Mutating a nanobody against a CZB domain-containing protein

The starting design is a 121-residue nanobody (VHH) modelled against a CZB domain-containing protein from Rivihabitans pingtungensis. Every structure here is a prediction, and every effect on binding comes from calculation rather than experiment.

Target sequence: MTGTIGAVSDASFLEAARLEHVVLKLEVYKACLGVSDKHAHDLSDHHQCRLGQWYERGRGQQFFAGHPRYKAIERPHAAMHDSARQALLAREAGDAAGVEQALSRMEDASREVMQLLAELETSAHA

Starting nanobody: QVQLVESGGRLVQTGGSLRLSCAASGDLSGLFFMGWFRQAPGKEREFVAAIFAIGGITYYADSVAGRFTISRDNAKNTVALQMNSLKPEDTAIYYCAAELRTSSGRLQRYWGQGTQVTVSS

Folding the sequences together gives this model.
């Protein structure tokens, strides 16, 4: 009973964390379209978002620290936030190649984070 | 230089559907996105929908999400906007936009001349 309830709570959190990072990417694309006034300094870093808090100090650390997919999250998670910020900086500088490169890195990092979260979610249900 | 030509705007009734098309010509090397903006009388131009060259990522304004669909034919350098469940507040001049990397390394946005969409009650 307790383990089942905990697993459902963690799965719901992981889904919310996934959505938070979809929103992060959408803010970057909105800025590229000129429909957002956010700048690079307005974006959270990977320590400040819900996933980062969960990973560093929350239930993630308490219950998943030994899981190999858990440990693999940190690097691509940081890269996702870093590249999002770099895309906005390049956009503000009018550096077209910089924007393209940063968005490519952001999408690559995003795919890796989303895959790891999905794998961790599956492990929480098993 | 890039030229954009919209087509398909017309009068339709509330609840109706309409498909806009935008043909792009010229040097499209370095395309960043193509998309649609609209401007109603007395209002500022607002974003409607875009499709980015990288990954085919699409983004929609909240007011049209679920009703409009943007698509791109890479071979023909066209972008289309399928508009369903049209409302009177969708009445506007619809402008095609494309943004490309220039030879100076900067992004520049190009606009079509617009096509009128009118939704009657």
């Amino acid at each position: 009973m307790t383990g089942t309830i905990g697993a459902v709570s963690d799965a719901s959190f992981l889904e919310a964390a996934r959505l938070e990072h979809v929103v992060l990417k959408l803010e970057v694309y909105k800025a590229c379209l000129g429909v957002s006034d956010k700048h690079a300094h307005d974006l959270s870093d990977h320590h400040q978002c819900r996933l980062g808090q969960w990973y560093e100090r929350g239930r993630g650390q308490q219950f998943f620290a030994g899981h190999p997919r858990y440990k693999a999250i940190e690097r691509p998670h940081a890269a996702m936030h870093d590249s999002a910020r770099q895309a906005l900086l390049a956009r503000e500088a009018g550096d077209a190649a910089g924007v393209e490169q940063a968005l490519s890195r952001m999408e690559d990092a995003s795919r890796e984070v989303m895959q790891l979260l999905a794998e961790l979610e599956t492990s929480a249900h098993a | 230089q890039v030229q954009l030509v919209e087509s398909g705007g017309r009068l339709v009734q509330t609840g109706g559907s309409l498909r806009l098309s935008c043909a792009a010509s010229g040097d499209l090397s370095g395309l960043f996105f193509m998309g649609w903006f609209r401007q109603a009388p007395g209002k500022e131009r607002e974003f409607v929908a875009a499709i980015f060259a990288i990954g085919g990522i699409t983004y929609y304004a909240d007011s049209v999400a679920g009703r409009f669909t943007i698509s791109r034919d890479n071979a023909k350098n066209t972008v289309a906007l399928q508009m369903n469940s049209l409302k009177p507040e969708d009445t506007a001049i619809y402008y095609c936009a494309a943004e490309l990397r220039t030879s100076s390394g900067r992004l520049q946005r190009y606009w079509g001349q617009g096509t009128q969409v009118t939704v009657s009650s």

Residues are numbered sequentially along each chain, not by an antibody scheme. The nanobody surrounds the target's helical L33 with F33 of CDR1, framework F47, and A50, F52 and Y59 of CDR2. Its F32, I54 and I57 extend this nonpolar surface toward the target's Y29, C32, V99 and L103. CDR3 reaches the region around a target loop: binder E99 and R101 form salt bridges with target R91 and E100, while G105, R106 and R109 hydrogen-bond to the target's backbone.

Each round mutates the parent sequence, meaning the best design so far, and is compared with it.

1. What does F33I/G105R do to the starting design? Result: The pair is computed to be about neutral, and the parent sequence stays. Binder I33 still rests on target L33. In CDR3, G105's backbone hydrogen bond to target A96 disappears, and the arginine only grazes A93. The nanobody shifts, with F32 trading target C32 and L103 for A96, so gains and losses may cancel.

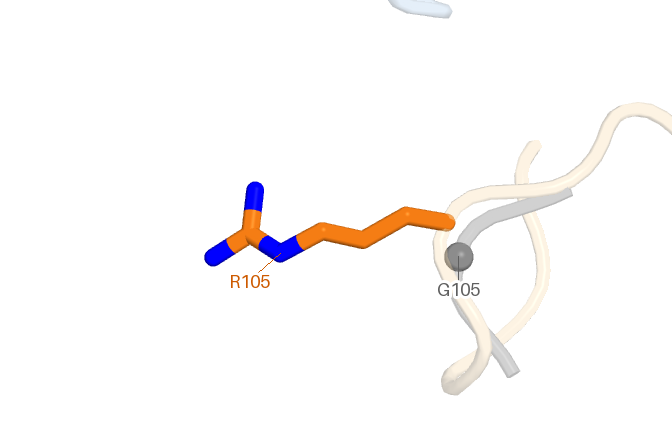
G105R, with the old binder laid onto the new pose and no target residue near enough to draw; close-ups show old side chains gray, new ones orange and target residues blue. In every panel, a dashed line is a polar contact in that particular model; the text goes by what most predictions agree on, which may be fewer bonds.

2. How does F33M/F52Q fare? Result: It is predicted to destabilize the complex greatly and is dropped. No reliable pose emerges. Both original rings touch target L33, and F52 also meets Y29 and C32, a largely nonpolar patch that a polar glutamine may suit poorly.

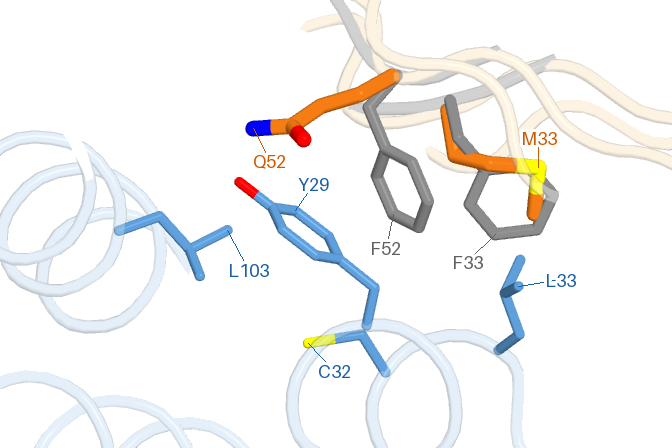
F52Q and F33M, laid onto the earlier pose, with target Y29, C32, L33 and L103.

3. What follows from G30N/L107V? Result: The pair is computed to be unfavorable and is not kept. CDR1 position 30 only brushes target E100 either way. In CDR3, the shorter valine retains target A96 but loses R91, and neighboring R106 lets go of target A93 and G94. Reduced reach at 107 is a plausible cause.

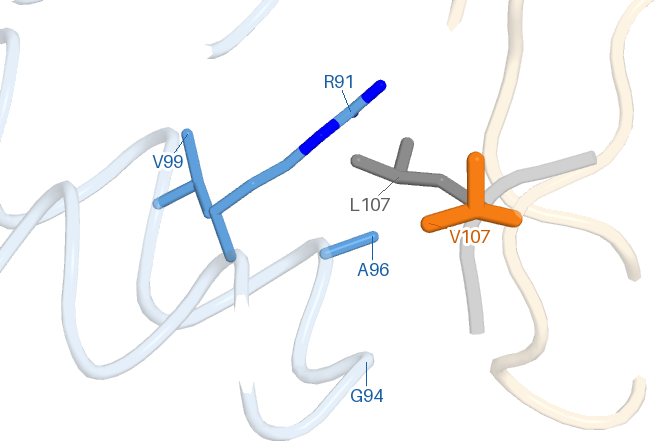
L107V beside target R91, G94, A96 and V99.

4. What is the effect of F33L/F52Y? Result: It is computed to be strongly unfavorable and is discarded. The model settles on no trustworthy pose, so the new contacts are unknown. Both mutations stay largely hydrophobic, which suggests that the site around target L33 may be sensitive to shape as well.

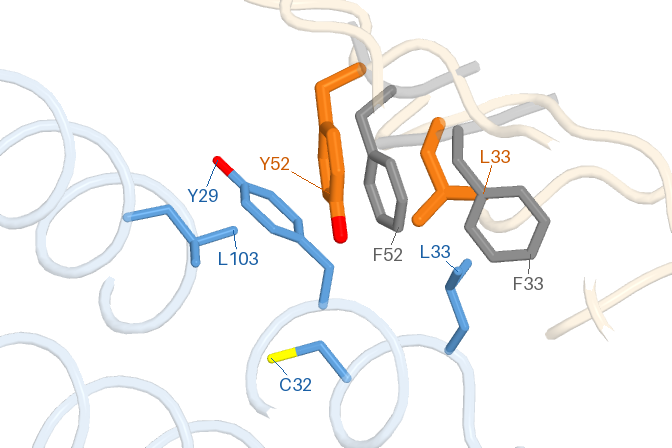
F52Y and F33L with target Y29, C32, L33 and L103.

5. What happens with E99W/G105M in CDR3? Result: The pair is predicted to destabilize the complex severely, and the parent sequence stands. The binding position becomes uncertain. Tryptophan cannot reproduce E99's salt bridge with target R91, and methionine adds bulk where glycine's backbone bonds to target A96. Either could matter.

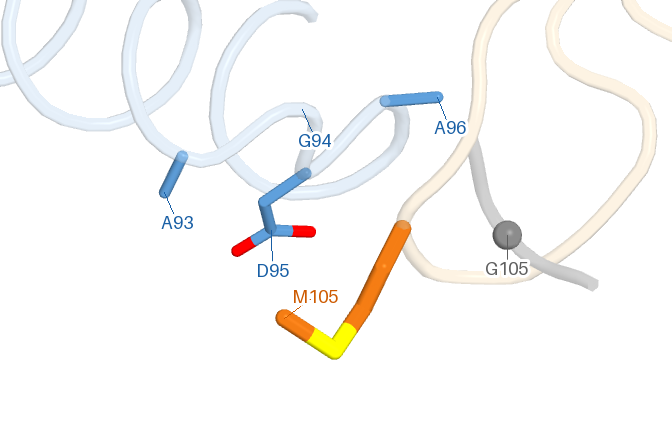
G105M, laid onto the earlier pose, near target A93, G94, D95 and A96.

6. How does the complex respond to F52L/R109D? Result: The change is computed to be highly unfavorable and is left behind. CDR3's R109 lies near the like-charged target R91, so an acid might seem suitable, but R109 also hydrogen-bonds to the backbone of target L33. With F52's ring removed too and no dependable pose, the charge reversal cannot be judged alone.

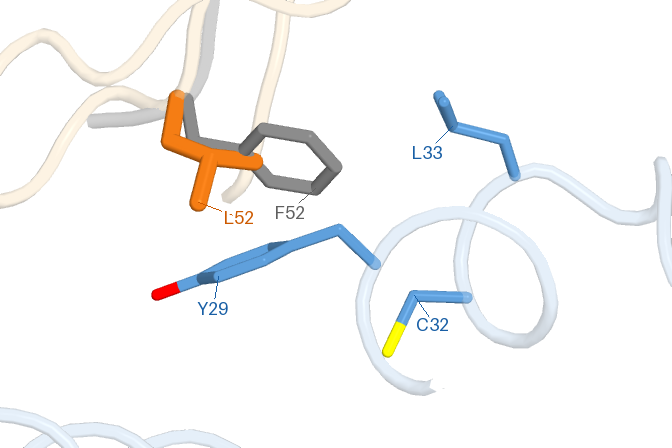
F52L, laid onto the earlier pose, with target Y29, C32 and L33.

7. What does R106G/L107P bring to CDR3? Result: It is predicted to destabilize the complex sharply and goes no further. No convincing pose is found. The original residues contact target R91, A93, G94 and A96. Glycine removes a side chain and proline restricts the backbone, so the loop may lose both its contacts and its shape.

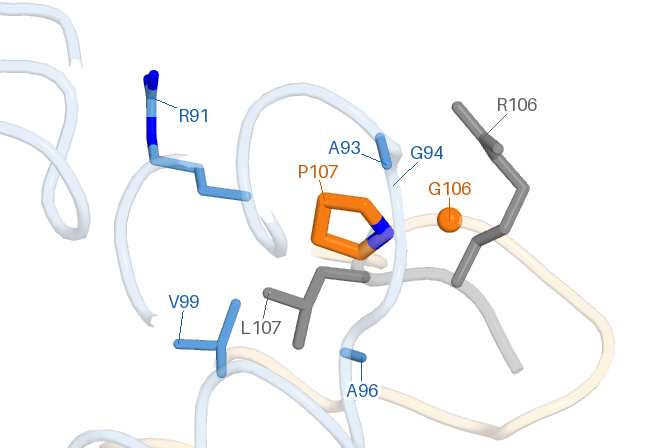
L107P and R106G near target R91, A93, G94, A96 and V99.

8. What comes of F32L/Y59H? Result: The pair is predicted to stabilize the complex and becomes the parent sequence. In CDR1, L32 keeps target V99 but gives up the phenylalanine's contacts with C32 and L103. In CDR2, H59 lies against target L26, K30 and L33, just as tyrosine does. Smaller side chains may fit more comfortably, but the contacts do not explain the gain.

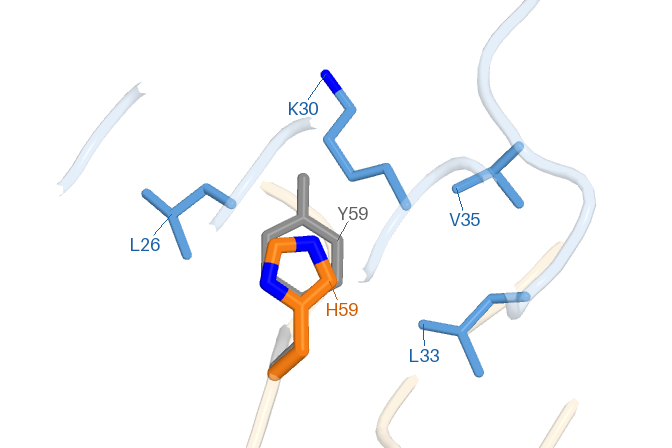
Y59H beside target L26, K30, L33 and V35.

9. How does L32F/R101F compare with this parent sequence? Result: It is computed to be strongly unfavorable and is set aside. The restored F32 moves from target V99 to C32 and L103, while binder F52 loses C32. In CDR3, F101 adds target V99 and E100 to arginine's contact with A96. Placing a nonpolar ring beside acidic E100 may be costly, though the reversion could contribute too.

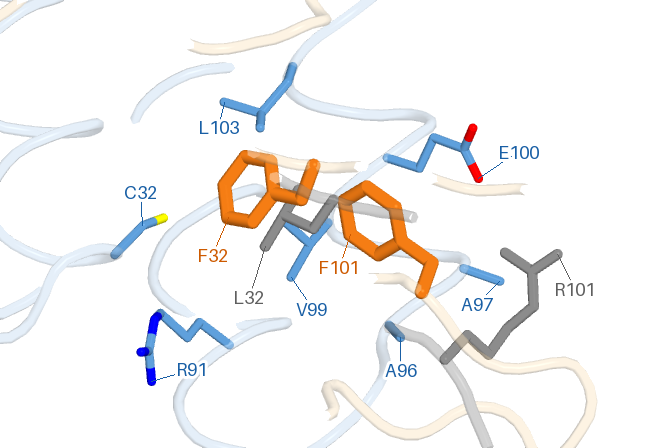
R101F and L32F with target C32, A96, V99, E100 and L103.

10. What does L32T/E99Q do? Result: The pair is predicted to destabilize the complex greatly and is not retained. The pose is unresolved. Threonine is shorter and more polar than the leucine touching target V99. Glutamine preserves glutamate's size but not its charge, so losing the salt bridge to target R91 is a possible cause.

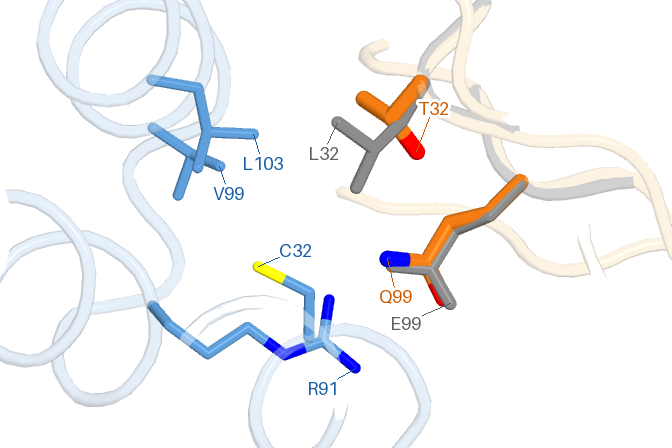
L32T and E99Q, laid onto the earlier pose, with target C32, R91, V99 and L103.

11. What is the outcome of F52Y/I57V in CDR2? Result: It is computed to be very unfavorable, leaving the parent sequence unchanged. Y52 gains a hydrogen bond to target Y29's backbone and a contact with L103, but loses C32. V57 keeps target Y29 while losing E107, which isoleucine reaches in this parent. The new bond may not repay burying a hydroxyl and shortening position 57.

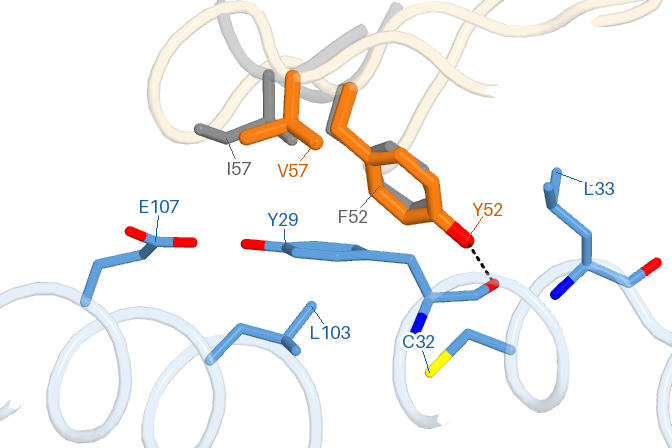
F52Y and I57V among target Y29, C32, L33, L103 and E107.

12. And what of F52L/I57V? Result: This pair is predicted to destabilize the complex severely and is dropped. L52 holds target L33 but loses Y29 and C32, and V57 again loses E107. The pose shifts, pulling binder F47 off target L33 and I54 off L103. Leucine may underfill the ring's space, although I57V, shared with round 11, could account for some of both losses.

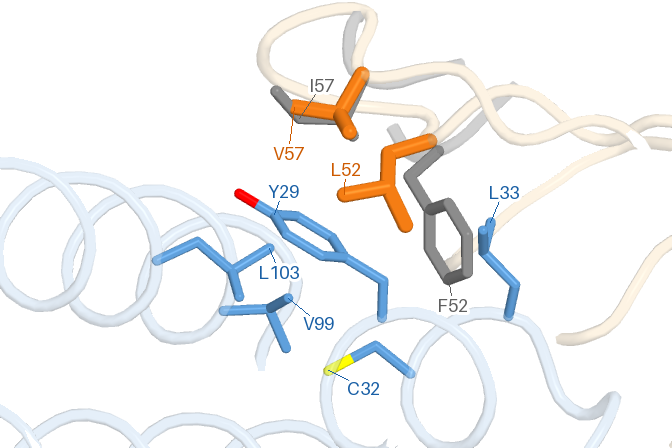
F52L and I57V, with the old binder laid onto the new pose, near target Y29, C32, L33, V99 and L103.

13. How does R101W/G105L affect CDR3? Result: It is computed to be highly unfavorable and is discarded. No pose can be trusted. Both original residues meet target A96, one through its side chain and one through its backbone, and bulky hydrophobic replacements may crowd that close approach.

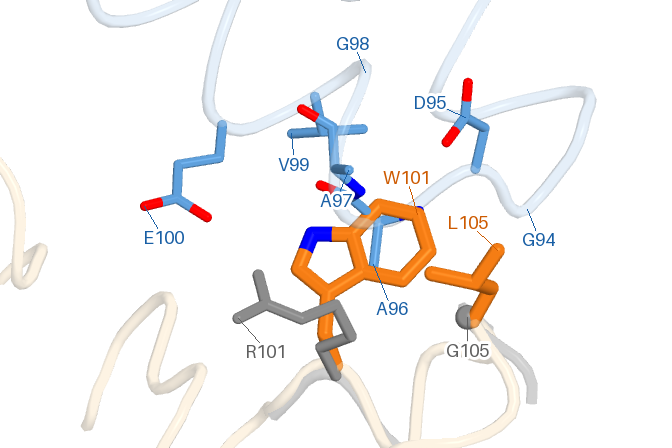
R101W and G105L, laid onto the earlier pose, along the target from G94 to E100.

14. What happens with R101M/R106L? Result: The pair is predicted to destabilize the complex markedly and is not carried forward. M101 keeps target A96 and adds A97, but L106 cannot make arginine's hydrogen bond to target A93's backbone and only skims G94 and A96. Removing positive charges near the target's acidic D95 and E100 may also cost attraction.

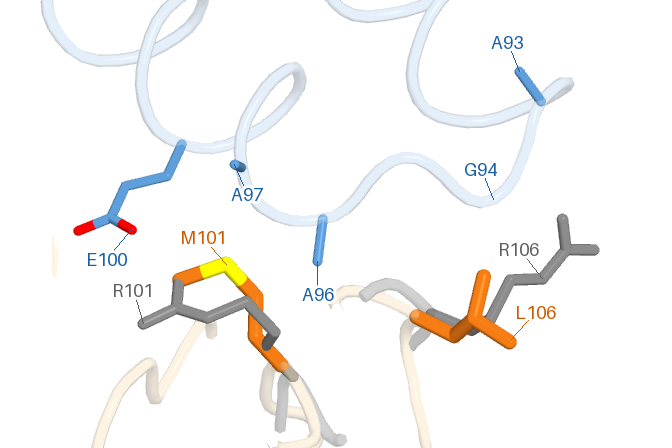
R101M and R106L with target A93, G94, A96, A97 and E100.

15. What does F33Y/E99Y produce? Result: It is computed to be strongly unfavorable, and the parent sequence remains. The model finds no credible pose. Binder Y33 would bring a hydroxyl toward nonpolar target L33, while Y99 offers target R91 no opposite charge. Their effects cannot be separated.

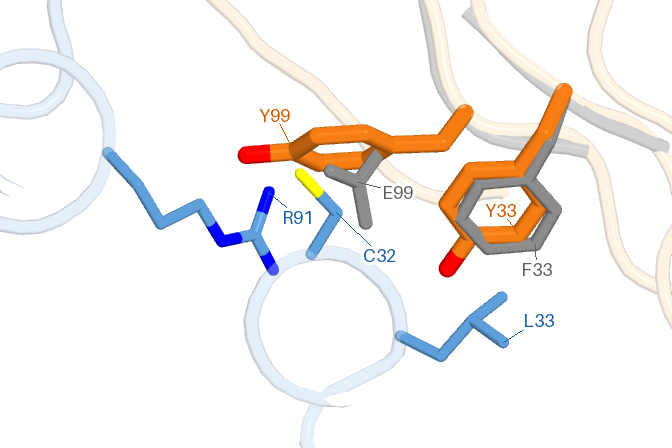
E99Y and F33Y, laid onto the earlier pose, with target C32, L33 and R91.

16. How does L107F/Q108Y fare in CDR3? Result: The pair is predicted to stabilize the complex and becomes the parent sequence. F107 keeps target A96 and exchanges R91 for V99, which binder L32 no longer touches. Binder R101 gains contact with target E100. The ring plausibly covers the nonpolar A96 and V99 well. Position 108 has no persistent target contact either way, but tyrosine could help indirectly by shaping the loop.

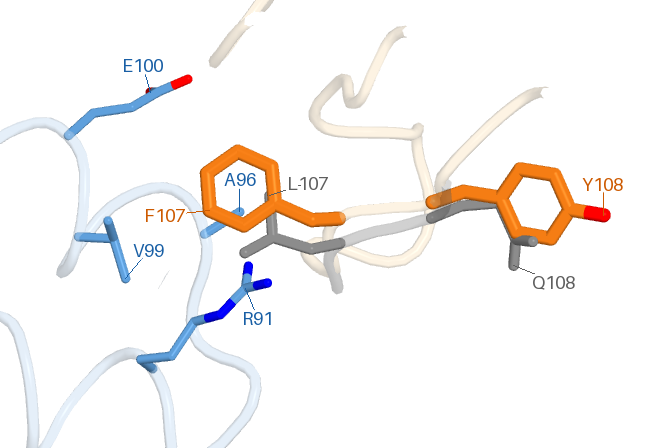
L107F and Q108Y near target R91, A96, V99 and E100.

17. What follows from A50G/G105A? Result: It is predicted to destabilize the complex greatly and is not kept. Without its methyl group, CDR2 position 50 loses target L33. The backbone hydrogen bond at 105 moves from target A96 to G94, and the pose shifts, separating binder H59 from target K30 and R101 from A96. Even a methyl group's difference may upset this fit.

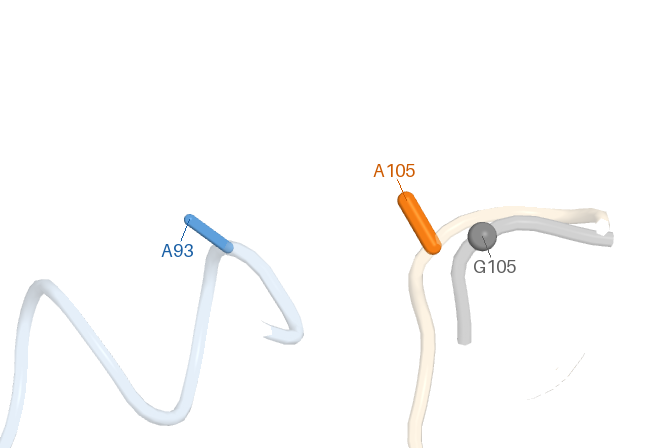
G105A, with the old binder laid onto the new pose, near target A93.

18. What is the effect of E99W/G105H? Result: The pair is computed to be very unfavorable and is discarded. The nanobody adopts a different pose. W99 lies against target Y29 and L33 in place of the salt bridge to R91, and H105 loses the bond to A96, only grazing target S104. The lost polar links may help position CDR3.

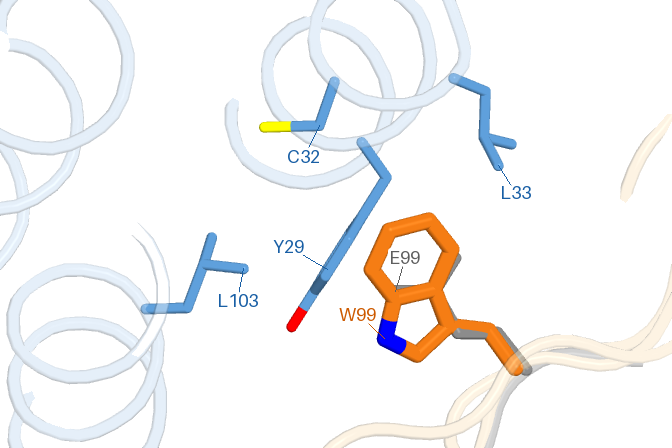
E99W, with the old binder laid onto the new pose, beside target Y29, C32, L33 and L103.

The best design comes from round 16 and carries F32L/Y59H/L107F/Q108Y. It is predicted to form a far more stable complex than the starting design, with a confidently modelled interface.

Final nanobody: QVQLVESGGRLVQTGGSLRLSCAASGDLSGLLFMGWFRQAPGKEREFVAAIFAIGGITHYADSVAGRFTISRDNAKNTVALQMNSLKPEDTAIYYCAAELRTSSGRFYRYWGQGTQVTVSS

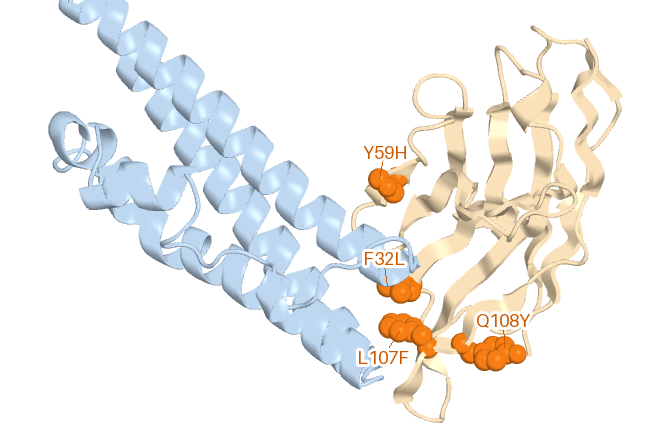
The whole final complex, with the target pale blue, the binder pale orange and side chains that differ from the start as orange spheres.

What does this target want from a binder? Because mutations come in pairs, preferences at single positions are inferences. The predictions favor a close nonpolar fit around target L33, supplied by binder F33, F47, A50 and F52 and edged by H59. I54 and I57 extend it over target Y29, with I54 also reaching L103. Phenylalanine appears best at 52, since every variant with glutamine, leucine or tyrosine there is computed to be much worse. Position 33 accepts isoleucine in one pairing, and the smaller L32 and H59 are favored together.

In CDR3, the predictions favor an acid at 99 facing target R91, arginine at 101 facing E100, and glycine at 105 bonding to A96's backbone. They also favor keeping R106 beside target G94 and R109 against the backbone of C32 and L33, with F107, accompanied by Y108, covering A96 and V99.

They argue against neutralizing E99, exchanging R101 or R106 for hydrophobic residues, and shrinking positions 50, 57 or 107. Enlarging G105 looks risky, with only the arginine pairing breaking even. Added contacts alone do not ensure better predicted binding.